Student: The target is the HTH-type transcriptional regulator immR from Blautia: MGNRLRILRKTRNLTQEVVSSELGISQQTLSRCEIDITTLQIDLLYKIAQYYNVSTDYILGLSDNKWTTEQNILVNQFFLKYQDIFEAFEALDDYDKELIRGLIAQMKKIKNERY

The starting binder is a nanobody: QVQLVQSGGGLVQAGGSLRLSCAASVRIFRFYQFGWYRQAPGKQRELVADINLVGSTKYADSGKGRFTISRDNAKNTVYLQMNRLKPEDTAVYYCHAELGFNLDANAWGQGTQVTVSS

Backbone model:
């Protein structure tokens, strides 16, 4: 289904006229792709992915995730970097979790006041 | 819930510079994609620049070479540095945020007027 292109465009408050002009295609061509993604040639798919800065898998409906492989790798690496902290925090009871949340909030407040 | 608060606009003479700021109230700021858009009176909104979570940037031709988007993940703030401003750059500038795997996690800033006098 081609409605993901329409969602991307409308989420960013852009008209078909503006987007098609920036892609170097007719407004009718963009409208057809927004209705039926299978009409999309690969070189135009590349331009659209670059223009909206989203993954081709999202555009093609193969994933709900707009992130490219590089972006997903960064997110996974960030999660794994702090995995031991996440596991330790989950093992605390609710009282201790709230105490830790309060400490973090206070440290952020003090840091912001120094700048 | 994502809130974006913009600052830094105003009136400037042609050839001058402005730096727009967009402060985001989110817990996972570093994973958002941000963009700057503008809309002049009687014209349609257009992309100016965007920046993704790995720091890759894109620029519209109208501002390429003059405008720089950047992000400060420690301060939860996105910037648009605009140099060598022209009267054609006069518009309301909006920042936009979106999260790649959550279709509903997007927001617009309130808008900042930039006026470039000749």
């Amino acid at each position: 289904m081609g409605n993901r292109l329409r969602i991307l465009r409308k989420t960013r408050n852009l008209t078909q006229e503006v987007v098609s002009s920036e892609l170097g295609i007719s407004q009718q061509t963009l409208s057809r792709c927004e209705i039926d993604i299978t009409t999309l040639q690969i070189d135009l798919l590349y331009k659209i992915a670059q223009y909206y800065n989203v993954s081709t898998d999202y555009i093609l409906g193969l994933s709900d995730n707009k992130w490219t492989t590089e972006q997903n790798i960064l997110v996974n690496q960030f999660f794994l970097k702090y995995q031991d902290i996440f596991e330790a925090f989950e093992a605390l009871d609710d009282y201790d979790k709230e105490l830790i949340r309060g400490l973090i909030a206070q440290m952020k407040k003090i840091k912001n006041e120094r700048y | 819930q994502v809130q974006l608060v913009q600052s830094g606009g105003g009136l400037v003479q042609a050839g001058g510079s402005l730096r727009l700021s967009c402060a985001a109230s989110v817990r996972i700021f570093r994973f958002y994609q941000f963009g700057w858009y503008r809309q002049a009176p009687g014209k349609q909104r257009e992309l100016v620049a965007d920046i993704n979570l790995v720091g890759s940037t894109k620029y519209a031709d109208s501002g390429k070479g003059r405008f720089t988007i950047s992000r400060d993940n420690a301060k939860n703030t996105v910037y648009l540095q605009m140099n060598r401003l022209k009267p054609e750059d006069t518009a309301v500038y909006y920042c936009h945020a979106e999260l790649g795997f959550n279709l509903d996690a997007n927001a617009w800033g309130q808008g900042t007027q930039v006026t470039v006098s000749s």

Where do they meet?

Tutor: Numbering each chain sequentially, binder Phe31 in CDR1 and Leu53 and Val54 in CDR2 cover a largely hydrophobic target patch around Trp67, Leu74, Val75 and Phe78. In CDR3, Glu98 forms salt bridges with target Arg12 and Lys66, while the framework rests against the target around Asn13. All structures and binding outcomes here are computed, not measured.

Student: In the first step, does the binder attach better after Gln33Asn and Asn102Lys?

Tutor: Yes, it is predicted to attach better, and this becomes the working design. The shorter Asn33 gives up a hydrogen bond to the backbone of target Tyr52, and position 102 has no stable contact either way. However, binder Leu53 gains target Leu74 and Val75, and binder Lys58 bonds to the backbone of target Tyr51, so the benefit may be indirect.

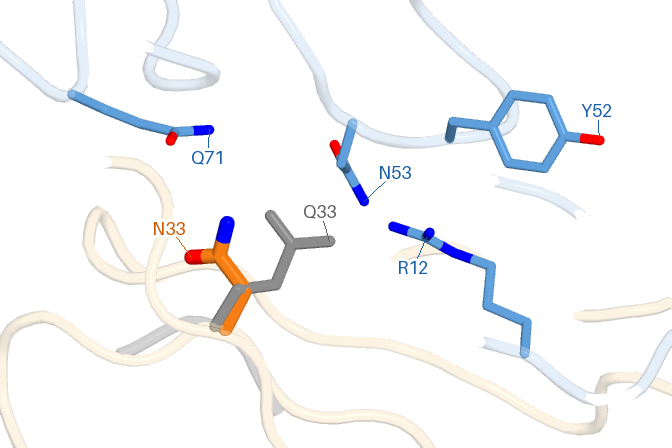
Gln33Asn, with the old side chain gray, the new one orange, and target Arg12, Tyr52, Asn53 and Gln71 blue. The close-ups each come from a single predicted structure, whose polar contacts are dashed; the text counts only contacts that most of the models share.

Student: How would binding shift with Arg30Phe and Gly100Ile?

Tutor: It would likely weaken sharply. Arg30 lies against target Phe78, and Gly100 shares a backbone hydrogen bond with target Lys66. The variant cannot be placed reliably, so its contacts are unknown.

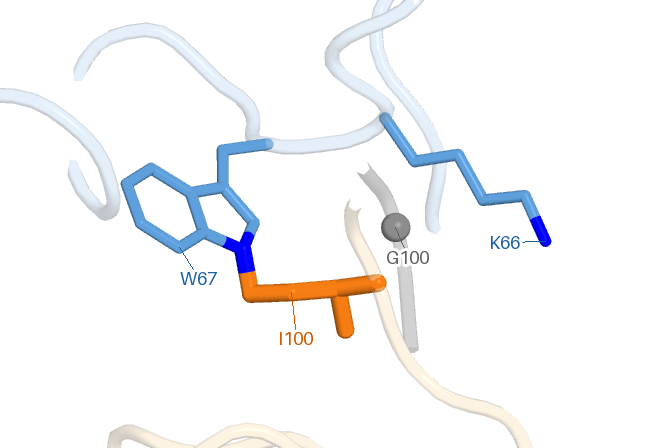
Gly100Ile beside target Lys66 and Trp67.

Student: Is Arg30Ser with Leu53Pro a gain, a loss, or neutral?

Tutor: A large predicted loss, with no dependable pose. Leu53 normally nestles among target Trp67, Gln71, Leu74 and Val75. Proline might distort that loop, and serine might not reach target Phe78.

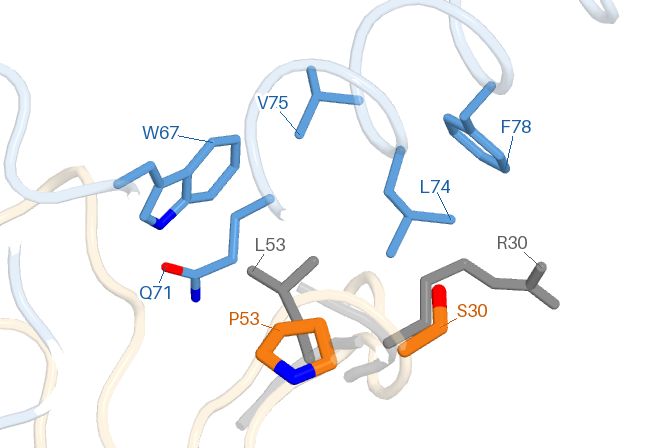
Leu53Pro and Arg30Ser with target Trp67, Gln71, Leu74, Val75 and Phe78.

Student: I need a binder at least as good as the working design. Does Asn33Gln with Leu103Val clear that bar?

Tutor: No, it is predicted to fall short. Gln33 recovers its bond to target Tyr52, but Val103 lacks leucine's contact with target Tyr58, and binder Leu53 loses target Val75. Restoring a hydrogen bond need not improve the whole interface.

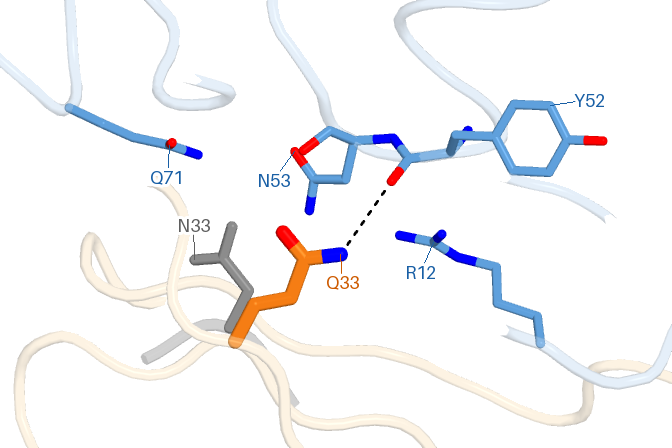
Asn33Gln near target Arg12, Tyr52, Asn53 and Gln71.

Student: Is Ala105Asn deleterious to binding?

Tutor: No, it is modelled as neutral, and is not kept. Neither side chain steadily touches the target. Binder His96 and Leu103 lose their respective contacts with target Thr11 and Tyr58, apparently at little cost.

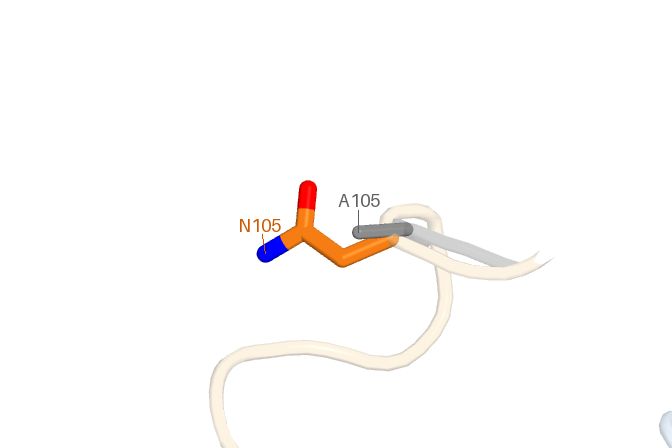
Ala105Asn, with no target residue near enough to draw.

Student: Is binding preserved, improved, or reduced following Lys58Arg and Leu99Ile?

Tutor: Greatly reduced, in the prediction. Lys58 touches target Tyr51 and bonds to its backbone, while Leu99 only grazes target Trp67. Both substitutions look conservative, yet no trustworthy pose emerges to explain the drop.

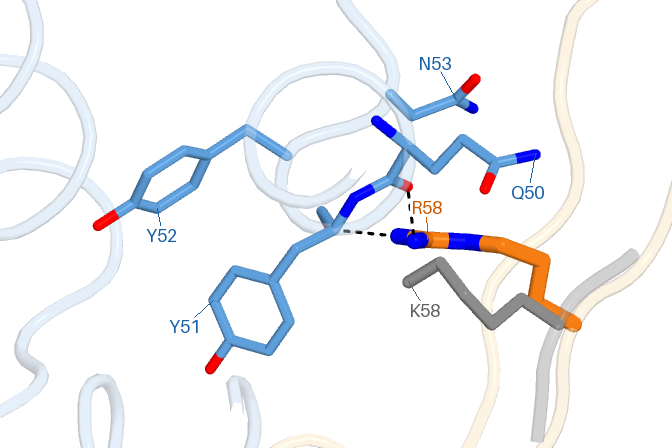
Lys58Arg beside target Gln50, Tyr51, Tyr52 and Asn53.

Student: Does the binder attach better after Glu98His and Gly100Trp?

Tutor: No, it is expected to attach far less well, and its placement is uncertain. Histidine removes the negative charge that pairs with target Arg12 and Lys66, and tryptophan may crowd the backbone bond to that lysine. Either could be responsible.

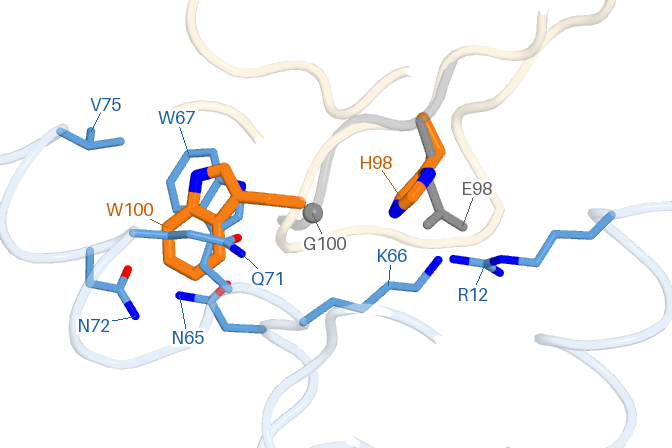
Gly100Trp and Glu98His laid onto the earlier design's pose, near target Arg12, Lys66 and Trp67.

Student: How would binding shift with Asn33His and Asn52Asp?

Tutor: It would likely weaken. Position 33 still only brushes the target, while position 52 goes from touching target Asn53 to hydrogen bonding with it and Gln71. Losses elsewhere may outweigh this: binder Leu53 leaves target Val75, and binder Trp108 loses its bond to target Thr11.

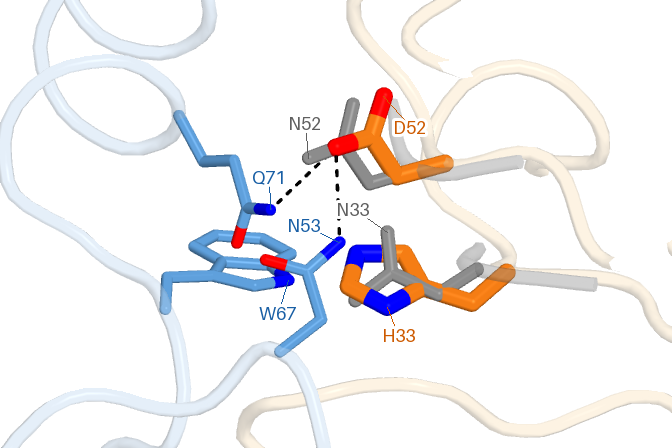
Asn52Asp and Asn33His with target Asn53, Trp67 and Gln71.

Student: Label Leu99Gly with Leu103Asp as gain, loss, or neutral.

Tutor: A predicted gain, and both join the working design. Position 99 now grazes target Lys66 instead of Trp67, and Asp103 gives up target Tyr58. Their neighbours do more: Phe101 meets target Asn65, and Lys102 forms a backbone hydrogen bond with target Asp64, despite approaching the like-charged target Arg4. CDR3 may settle better along this target loop, though neither substitution can be credited alone.

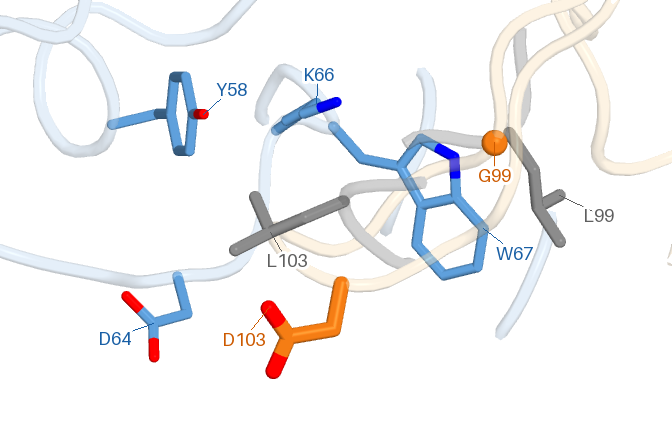
Leu103Asp and Leu99Gly with target Tyr58, Asp64, Lys66 and Trp67.

Student: Does Asn52Thr at least match the working design?

Tutor: Yes, it is predicted to surpass it, and is carried forward. Threonine still touches target Asn53, without asparagine's hydrogen bond. Binder Lys58 now bonds to that residue and switches from the backbone of target Tyr51 to that of Gln50. A compact threonine may let this polar network rearrange favorably.

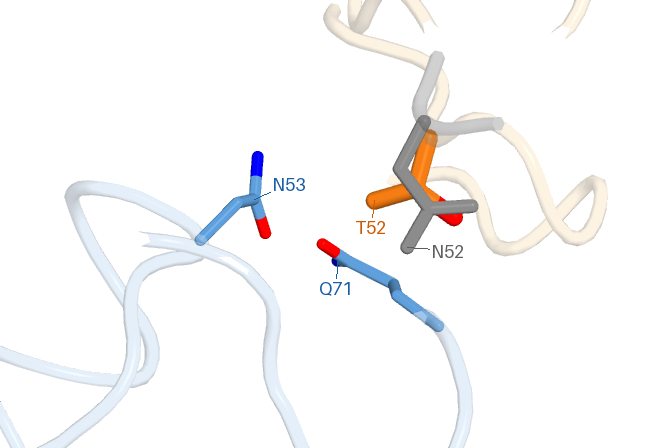
Asn52Thr beside target Asn53 and Gln71.

Student: Is Val54Phe with Lys58Trp deleterious?

Tutor: Yes, severely so in the prediction, which finds no reliable pose. Val54 fits against target Glu70, Gln71 and Leu74, where a ring may be too large. Tryptophan is also unlikely to reproduce lysine's bonds to target Gln50 and Asn53.

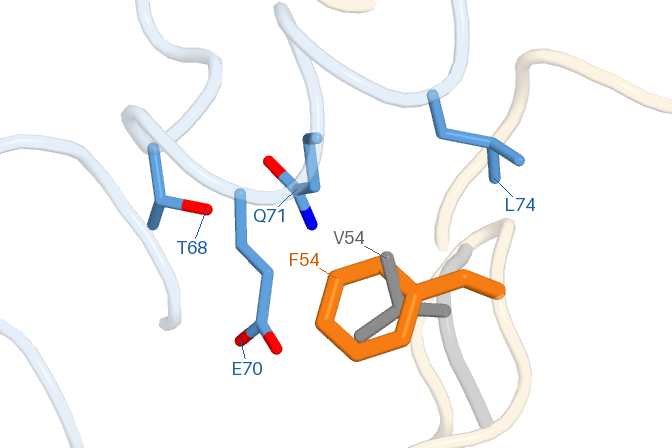
Val54Phe near target Thr68, Glu70, Gln71 and Leu74.

Student: Is binding preserved, improved, or reduced following Gly100Ser?

Tutor: Reduced, as modelled. Serine keeps the backbone bond with target Lys66 and even adds contact with target Trp67, so the contacts do not explain it. The loop may need glycine's backbone freedom, which would also fit the steps containing isoleucine and tryptophan here.

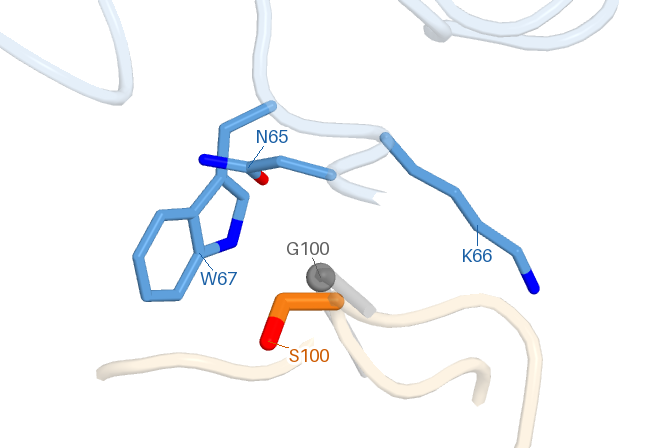
Gly100Ser beside target Asn65, Lys66 and Trp67.

Student: Does the binder attach better after Leu53Phe and Val54Arg?

Tutor: No, it is predicted to attach far less well. Phe53 picks up target Glu70 but loses Trp67 and Val75. Arg54 forms a salt bridge with target Glu70 but leaves Gln71 and Leu74. The new charge pair seems a poor exchange for the fit against this helix.

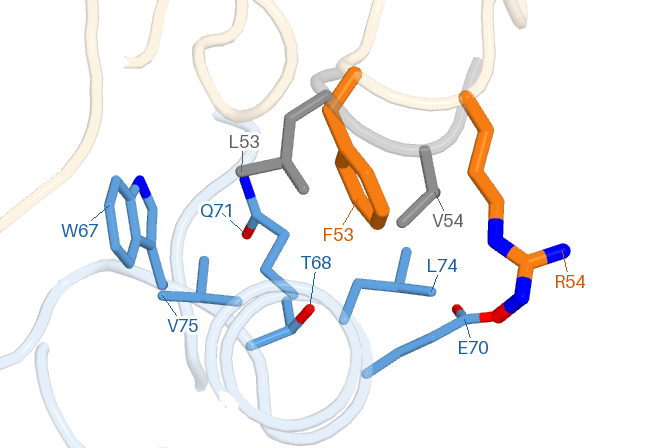
Leu53Phe and Val54Arg with target Trp67, Glu70, Gln71, Leu74 and Val75.

Student: How would binding shift with Thr52Tyr?

Tutor: It would likely weaken. Tyrosine still touches target Asn53, but binder Asp50 loses its hydrogen bond there, and binder Lys58 moves its bond from target Gln50 back to Tyr51. The bulky ring probably disturbs the surrounding polar network.

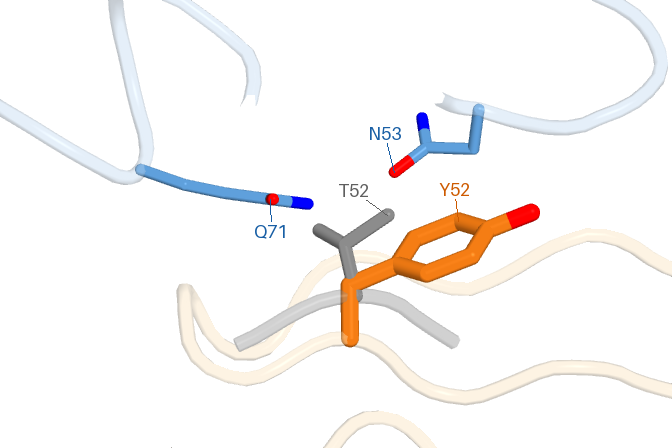
Thr52Tyr beside target Asn53 and Gln71.

Student: Is Asn33Thr with Phe101His a gain, a loss, or neutral?

Tutor: Neutral by prediction, so the working design stands. Position 33 stays marginal, and position 101 trades target Asn65 and Trp67 for Asp64. Binder Leu53 also loses target Trp67 and Leu74; the contacts leave it unclear why that is tolerated.

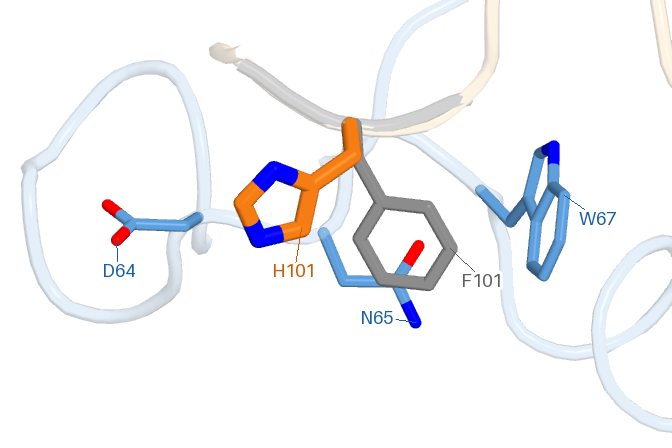
Phe101His near target Asp64, Asn65 and Trp67.

Student: Is the variant with Phe31Tyr and Leu53His at least as good as the working design?

Tutor: No, it is predicted to fall far short. Phe31 lies against target Val75, Phe78 and Phe79, whereas Tyr31 touches only target Trp67. His53 keeps target Trp67 and Gln71 but loses Leu74 and Val75. Both substitutions add polarity, which plausibly suits this hydrophobic face poorly.

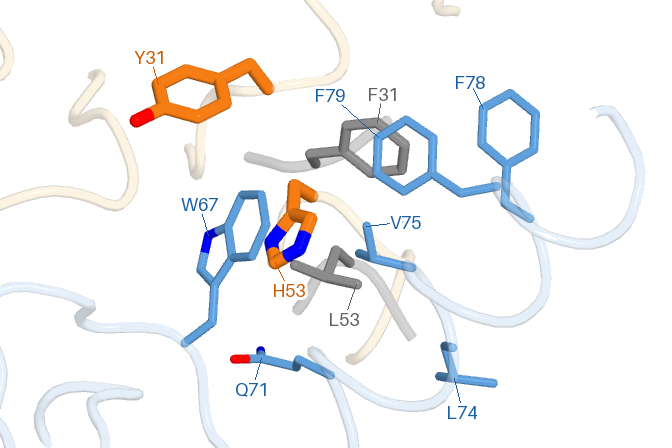
Phe31Tyr and Leu53His with target Trp67, Leu74, Val75, Phe78 and Phe79.

Student: Which design is best overall?

Tutor: The one carrying Gln33Asn, Asn52Thr, Leu99Gly, Asn102Lys and Leu103Asp. It is predicted to bind far better than the start, with moderate confidence in its interface. Its sequence is: QVQLVQSGGGLVQAGGSLRLSCAASVRIFRFYNFGWYRQAPGKQRELVADITLVGSTKYADSGKGRFTISRDNAKNTVYLQMNRLKPEDTAVYYCHAEGGFKDDANAWGQGTQVTVSS

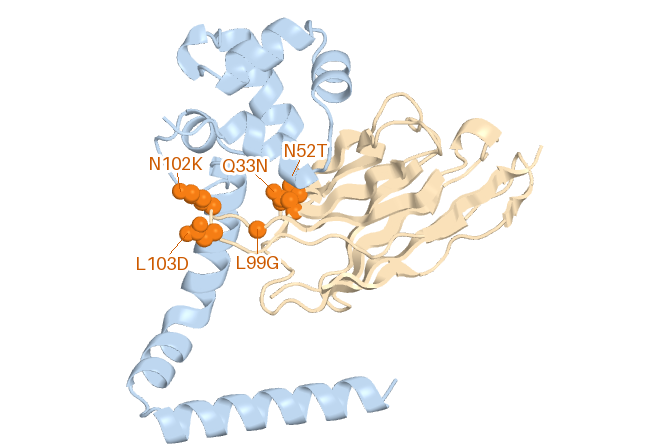
The final complex, with the target pale blue, the binder pale orange, and side chains that differ from the start as orange spheres.

Student: What does this target want from a binder?

Tutor: The predictions favor hydrophobic Phe31, Leu53 and Val54 against the target's Trp67 and the following helix, with Arg30 on target Phe78. Around target Asn53, they favor compact Thr52, with Asp50 and Lys58 supplying hydrogen bonds. In CDR3, they favor acidic Glu98 between target Arg12 and Lys66, and a glycine-containing loop whose backbone pairs with target Asp64 and Lys66. Framework Tyr37, Gln44, Arg45 and Trp108 also make contact, but are untested.

Single substitutions argue against a side chain at binder position 100 or a bulky ring at 52. Paired ones suggest, less certainly, avoiding polar rings at 31 and 53, proline at 53, extra bulk at 53 and 54, and replacing Arg30, Lys58 or Glu98.